# Mutational analysis of a minibinder against a four-helix bundle protein

The target is a four-helix bundle protein from candidate division NC10.

Target sequence: MSIERFEDLKSWQEARKLVRMVFQLTGGDGFSRNRSLGWQLEEAAVSSMGNVAEAHGRYSFEDKRRLLDIALGSCREVQSHLYVALDQSFMTQQEFEAAYRQTDVVSQLLNGSINNLDRQIARRTPEKSGPRRKTR

Starting binder sequence: SLQDKLFEIMDEFMREFLAVAEAGGEDADEQFEEVLAKAREKIAAAVEEASSSSSSSSSSSEVEDLGERFLQAIEGFYQQRREALLQQQ

Predicted structure:
């Protein structure tokens, strides 16, 4: 399957689903008492989506990898904020678990992409496996 | 729904922003600002349309809140990526 547009990426599609879940949650009455937390959660979720999209358009494997690592960090930030929101009773346990599970889905796809890029980078720059410098 | 329309605007914004970033050029700064300005206009229009419709599933204040949160998220992304692109120069 040809992936010409970032919208066709599974990782992007799942990150977009995460953003939709976050905006539904942060529209709830609880977040009116802590709008800063709501904003941070929204921004982190959007960051994961946007960095996946940007990585797709980059030519360099190293640039792609760096951007996907940023997206992964944003997913961890979402997870941390979800705990804060749960502890303040801004969402139900069921809502928390659904959103947390969605961040895991995105994170797993990102880790897979990063691992694949790391393999491609290693094959393209064989300094570690060239004339076997470490074994000479 | 308003949320669906706002996500379409965000998708378009991201697509347009990234096209400018990939193309580069001497007028890239102006093009980035035009992309952001277009997204702001589209969000404002979508909010206005939803606020004036009694068939909206949300109250006027909820419609305006949702629009503001989308704009803030778009501007946050814009700021973060513009800063990163400038550091790469």
């Amino acid at each position: 399957m040809s992936i010409e547009r970032f919208e066709d990426l599974k990782s992007w599609q799942e990150a977009r689903k995460l953003v939709r879940m976050v905006f539904q949650l942060t529209g709830g009455d609880g977040f009116s008492r802590n709008r800063s937390l709501g904003w941070q959660l929204e921004e982190a979720a959007v960051s994961s989506m946007g960095n996946v999209a940007e990585a797709h358009g980059r030519y360099s494997f190293e640039d792609k990898r760096r951007l996907l690592d940023i997206a992964l960090g944003s997913c961890r930030e979402v997870q941390s904020h979800l705990y804060v929101a749960l502890d303040q009773s801004f969402m139900t346990q069921q809502e928390f678990e659904a959103a947390y599970r969605q961040t895991d889905v995105v994170s797993q796809l990102l880790n897979g992409s990063i691992n694949n890029l790391d393999r491609q980078i290693a094959r393209r720059t064989p300094e570690k496996s060239g004339p076997r410098r470490k074994t000479r | 729904s308003l949320q669906d329309k706002l996500f379409e605007i965000m998708d378009e914004f991201m697509r347009e922003f990234l096209a400018v970033a990939e193309a580069g050029g001497e007028d890239a700064d102006e093009q980035f600002e035009e992309v952001l300005a277009k997204a702001r206009e589209k969000i404002a229009a979508a909010v206005e349309e939803a606020s004036s419709s009694s068939s909206s599933s949300s109250s006027s204040s909820e419609v305006e809140d949702l629009g503001e949160r989308f704009l803030q998220a778009i501007e946050g992304f814009y700021q973060q990526r513009r800063e990163a692109l400038l550091q790469q120069q």

All structures and binding outcomes described here are computed, and none is measured.

## 1. R69Y and Q80I

The first trial combines R69Y and Q80I in binder helix 3. R69 hydrogen-bonds to the target's T26 and F23 backbone, forms a salt bridge with E42 and lies against R35, while binder Q80 only grazes target S47. The predicted effect is to weaken binding greatly, so the starting sequence remains the working design. The variant cannot be placed reliably on the target. Losing the arginine's polar network is a plausible cause, although neither mutation is isolated.

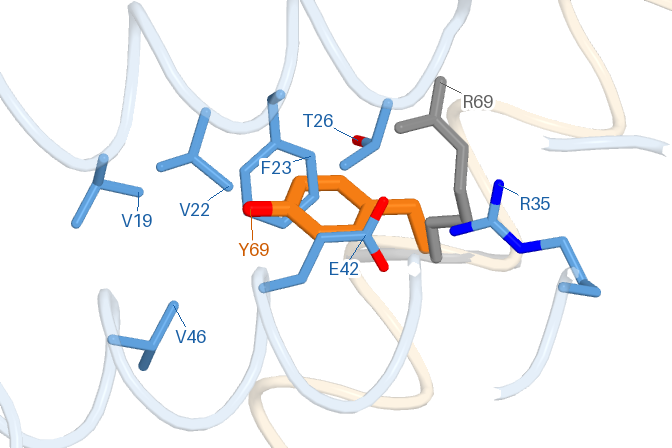
R69Y superposed on the earlier pose, with the old side chain gray, the new one orange and target V19, V22, F23, T26, R35, E42 and V46 blue. Dashes in these pictures mark polar contacts in a single prediction; a bond that most other predictions lack is treated as absent in the text.

## 2. S52E

S52E alters a helix 2 serine that has no lasting contact with the target. It appears inconsequential for predicted binding and is not kept. The glutamate also finds no partner, which probably explains the tolerance.

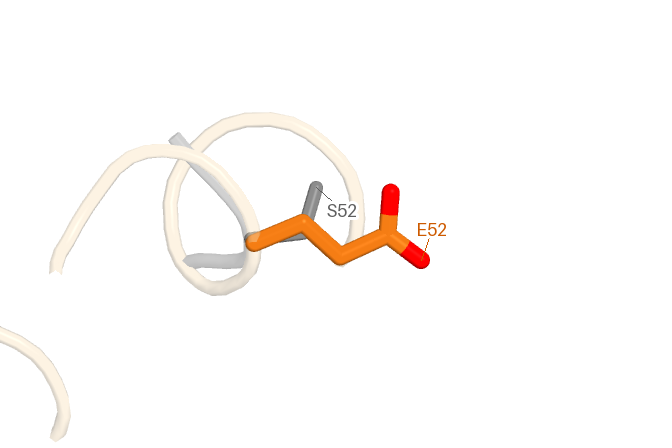
S52E, with no target residue near enough to be drawn.

## 3. R69K

R69K preserves the positive charge at the position that engages target F23, T26, R35 and E42. Swapping in lysine is expected to leave a much weaker binder, and R69 stays. Lysine retains the T26 hydrogen bond and E42 salt bridge and rests against F23, but loses the F23 backbone hydrogen bond and the contact with R35. Charge alone thus seems insufficient: arginine's branched guanidinium group can reach more partners at once than lysine's single amine.

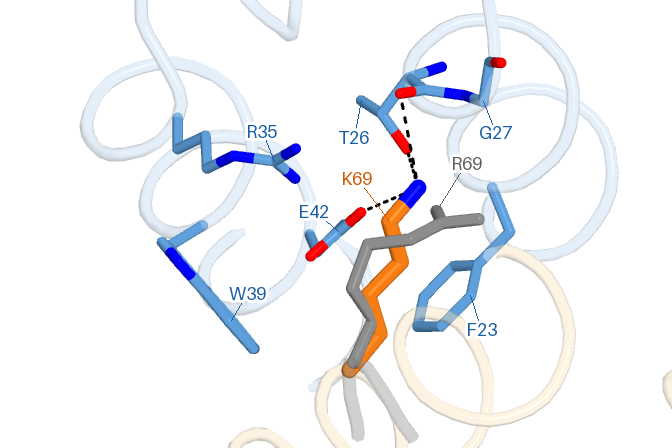
R69K with target F23, T26, G27, R35, W39 and E42.

## 4. D4A

D4A removes a helix 1 carboxylate that pairs with target R20. The mutation lowers predicted affinity and is discarded. Alanine makes no persistent contact, and binder D11 no longer nestles against target R16. The lost salt bridge probably helps secure this end of the helix.

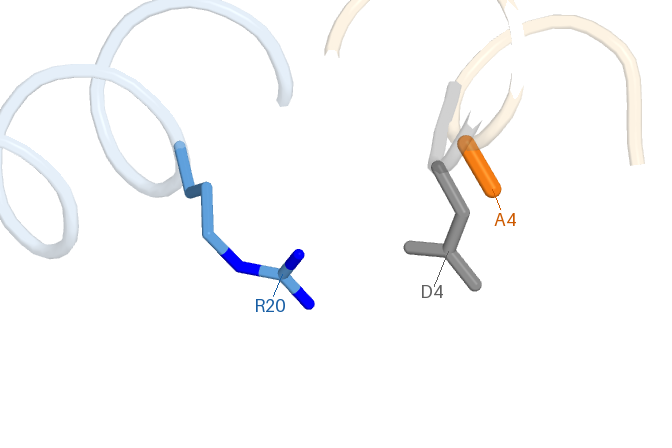
D4A with target R20.

## 5. D4N and F7W

D4N neutralizes the same aspartate, while F7W enlarges a ring that lies against target V19 and R20. With both in place, the design is predicted to bind far worse, and neither is kept. N4 only brushes R20, and W7 additionally reaches target F23. Packing is lost between binder D11 and target R16, and between binder M14 and target M49. Lost charge and added bulk may both contribute.

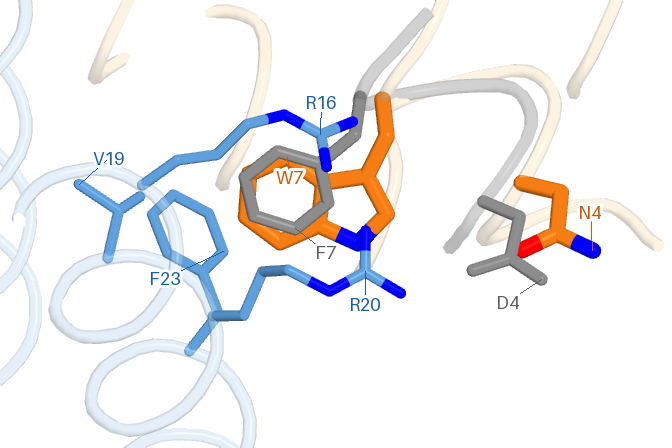
D4N and F7W with target R16, V19, R20 and F23.

## 6. Q88E

Q88E places an acid at the end of helix 3, where glutamine makes marginal contact with target R58 and R66. Its predicted effect is to strengthen binding, and it enters the working design. E88 forms salt bridges with both arginines. This charge complementarity apparently outweighs a new, potentially repulsive approach of binder R81 to target R66.

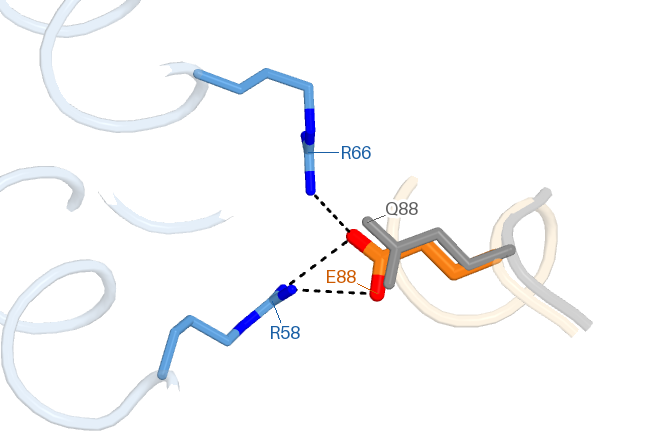
Q88E with target R58 and R66.

## 7. M10F and F70T

M10F replaces a helix 1 methionine resting on target V46 and M49, and F70T removes a helix 3 ring that meets target F23. The pair appears neutral for modelled binding and is not adopted. F10 keeps only V46, and T70 scarcely reaches F23. Meanwhile, binder Q3 gains contacts with target R20 and Q24, binder M14 meets target F6, and binder R81 is no longer near target R66. These changes may offset the losses.

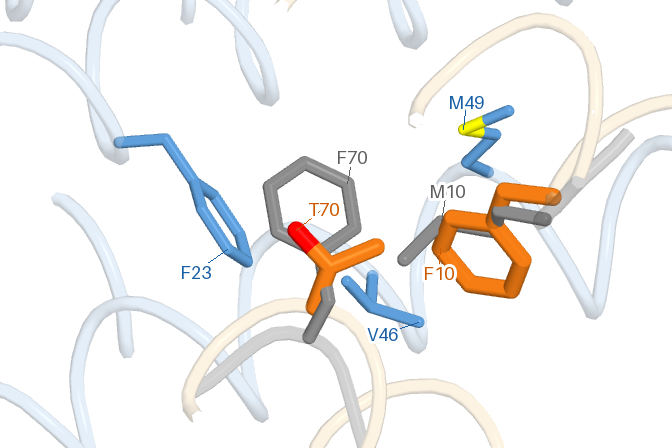
M10F and F70T with target F23, V46 and M49.

## 8. F7W

F7W now stands alone at the position facing target V19 and R20. Introducing tryptophan is expected to give a weaker binder, so it is rejected. W7 again adds target F23, but the salt bridge from binder D4 to R20 disappears, as does the packing of binder M10 and D11 against target M49 and W12, respectively. The bulky indole seems to gain its contact at its neighbors' expense.

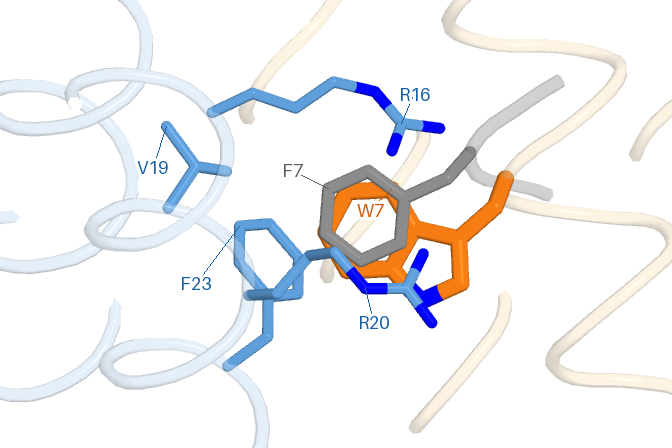
F7W with target R16, V19, R20 and F23.

## 9. L66M

L66M changes a helix 3 leucine in glancing contact with target F23. It leaves computed affinity essentially as it is, and the working design stands. Methionine makes no sustained contact, suggesting that the leucine's contact contributes little.

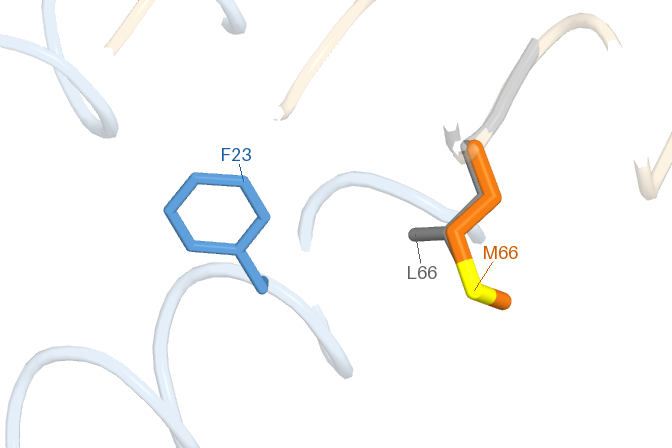
L66M with target F23.

## 10. D11T

D11T replaces a helix 1 aspartate that lies against target W12 and R16 and forms a salt bridge with the latter. With threonine in place, the design is predicted to bind about as well, and D11 is retained. T11 contacts target E7 and W12, while binder R69 loses its packing against target F23. The R16 salt bridge appears dispensable, at least when other contacts replace it.

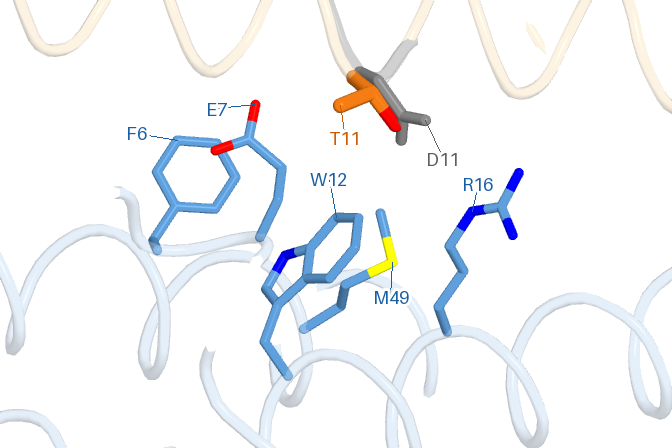
D11T with target F6, E7, W12, R16 and M49.

## 11. E8D and L66P

E8D shortens a helix 1 acid that grazes target R16, and L66P replaces the leucine at the edge of target F23. Together they sharply weaken predicted binding and are dropped. D8 still grazes R16, and P66 has no stable contact. Binder F7 gains packing with target R16 and binder E64 pairs with target R35, so the contacts do not explain the decline. Proline lacks the backbone amide hydrogen a helix needs and may distort helix 3, although its effect is not isolated.

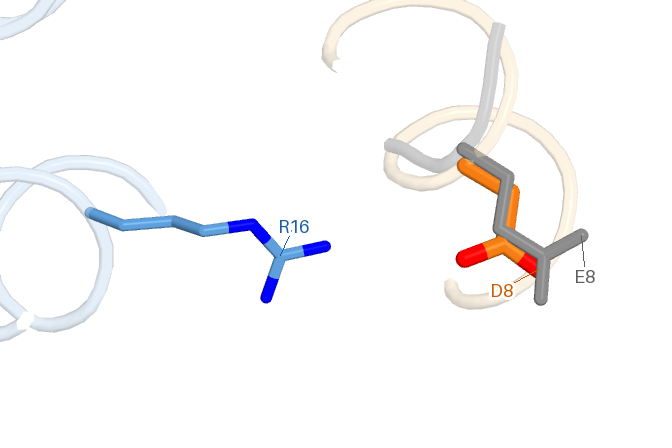
E8D with target R16.

## 12. R69F and F77K

R69F removes the arginine bound to target F23, T26 and E42, and F77K replaces a helix 3 ring covering target G50. The combination appears highly detrimental to predicted binding and is not kept. No dependable binding arrangement emerges. The result fits the other R69 replacements, but putting a charge against the target's glycine surface could also be costly.

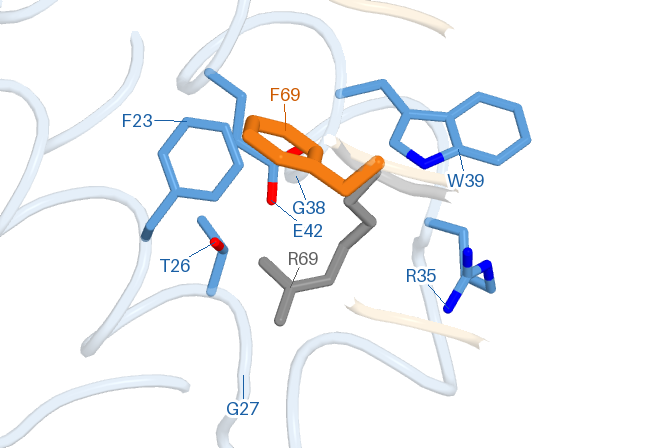
R69F superposed on the earlier pose, with target F23, T26, G27, R35, G38, W39 and E42.

## 13. F7L and Q72R

F7L shrinks the side chain facing target V19 and R20, and Q72R replaces a helix 3 glutamine lying on target W39. The exchange is expected to yield a stronger binder, and both mutations join the working design. L7 sits against target R16 and R20, R72 keeps W39, and binder Q3 gains a hydrogen bond to the R20 backbone. Leucine may let helix 1 settle better, and arginine may form a cation–π interaction with the indole, but the credit cannot be assigned to either.

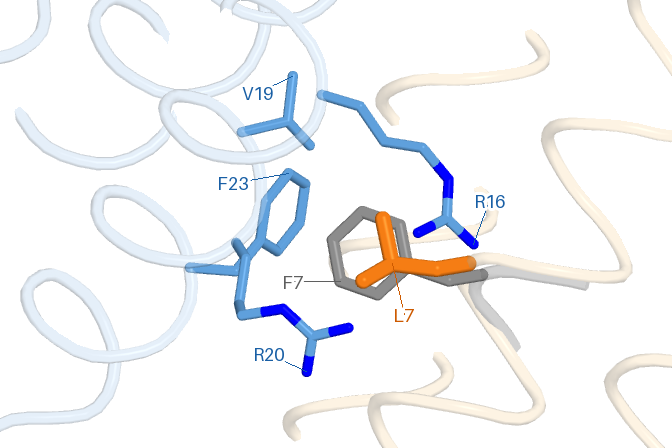
F7L with target R16, V19, R20 and F23.

## 14. R15P and A19Y

R15P and A19Y both lie in helix 1, where R15 contacts target F6 and pairs with target E7, while A19 has no regular partner. The mutations greatly reduce predicted affinity and are discarded. P15 only skims F6, and Y19 remains unengaged. Binder M14 loses target M49 and G50, although binder Q3, L7 and F77 gain packing. Proline probably disturbs the helix as well as removing the salt bridge.

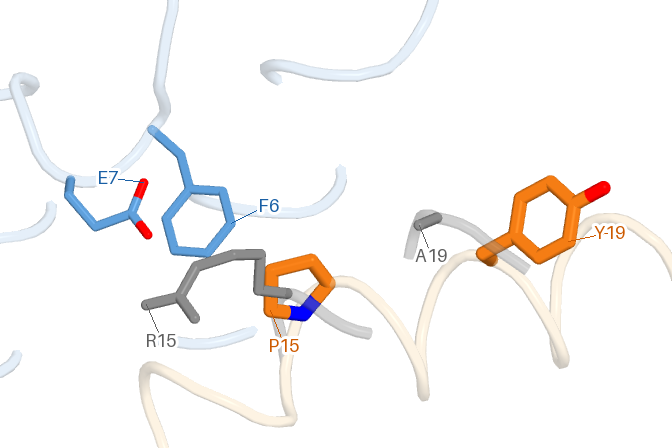
R15P and A19Y with target F6 and E7.

## 15. A19Y and L66M

A19Y, at the unengaged alanine, is combined with L66M, whose leucine now rests on target F23. With both in place, modelled binding is about the same, and neither is carried forward. Neither new side chain holds a target contact. The tolerance of tyrosine here points to R15P as the likely problem in trial 14.

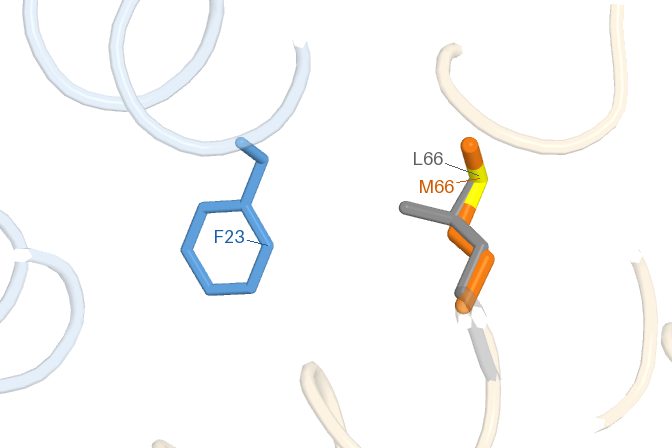
L66M with target F23.

## 16. M14L and A19Y

M14L replaces the helix 1 methionine covering target M49 and G50, alongside A19Y at the noncontacting position. Their predicted effect is to leave binding much as it is, and the working design is unchanged. L14 preserves both contacts, Y19 again finds none, and binder R15 adds packing against target E7. Leucine seems an adequate hydrophobic substitute.

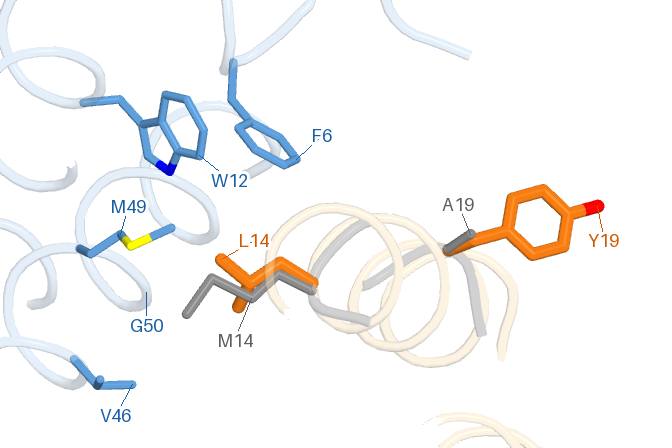
M14L and A19Y with target F6, W12, V46, M49 and G50.

## The final design and the target's preferences

The best design is that of trial 13, which carries F7L, Q72R and Q88E. It is predicted to bind better than the starting sequence, and its interface is modelled with confidence.

Final binder sequence: SLQDKLLEIMDEFMREFLAVAEAGGEDADEQFEEVLAKAREKIAAAVEEASSSSSSSSSSSEVEDLGERFLRAIEGFYQQRREALLQEQ

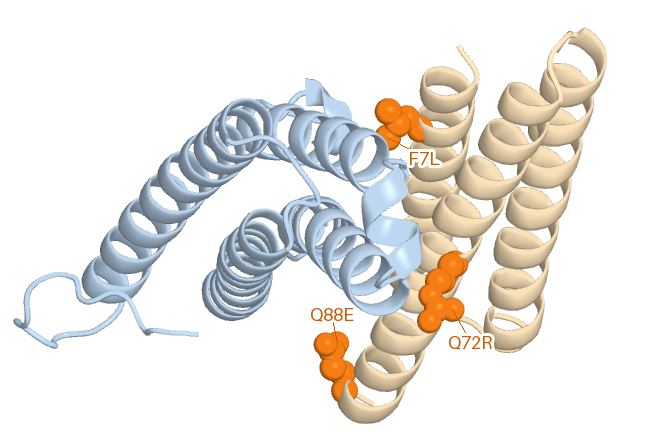
The final complex, with the target pale blue, the binder pale orange and the side chains changed by F7L, Q72R and Q88E as orange spheres.

The predictions favor an interface carried by binder helices 1 and 3. They most clearly prefer arginine at position 69, linking target T26, E42 and the F23 backbone, where even lysine is a poor substitute. They also favor acids facing the target's arginines: position 4 opposite R20, and position 88 opposite R58 and R66. Leucine at 7 and arginine at 72 are favored as a pair.

Binder position 14 accepts methionine or leucine over target M49 and G50, and positions 11, 19, 52 and 66 tolerate some change, as do 10 and 70 together. Binder R15 and F77 are sensibly retained, although the evidence comes only from paired mutations. The predictions argue against replacing R69, removing the charge at 4, placing tryptophan at 7 and, probably, introducing proline into either binding helix.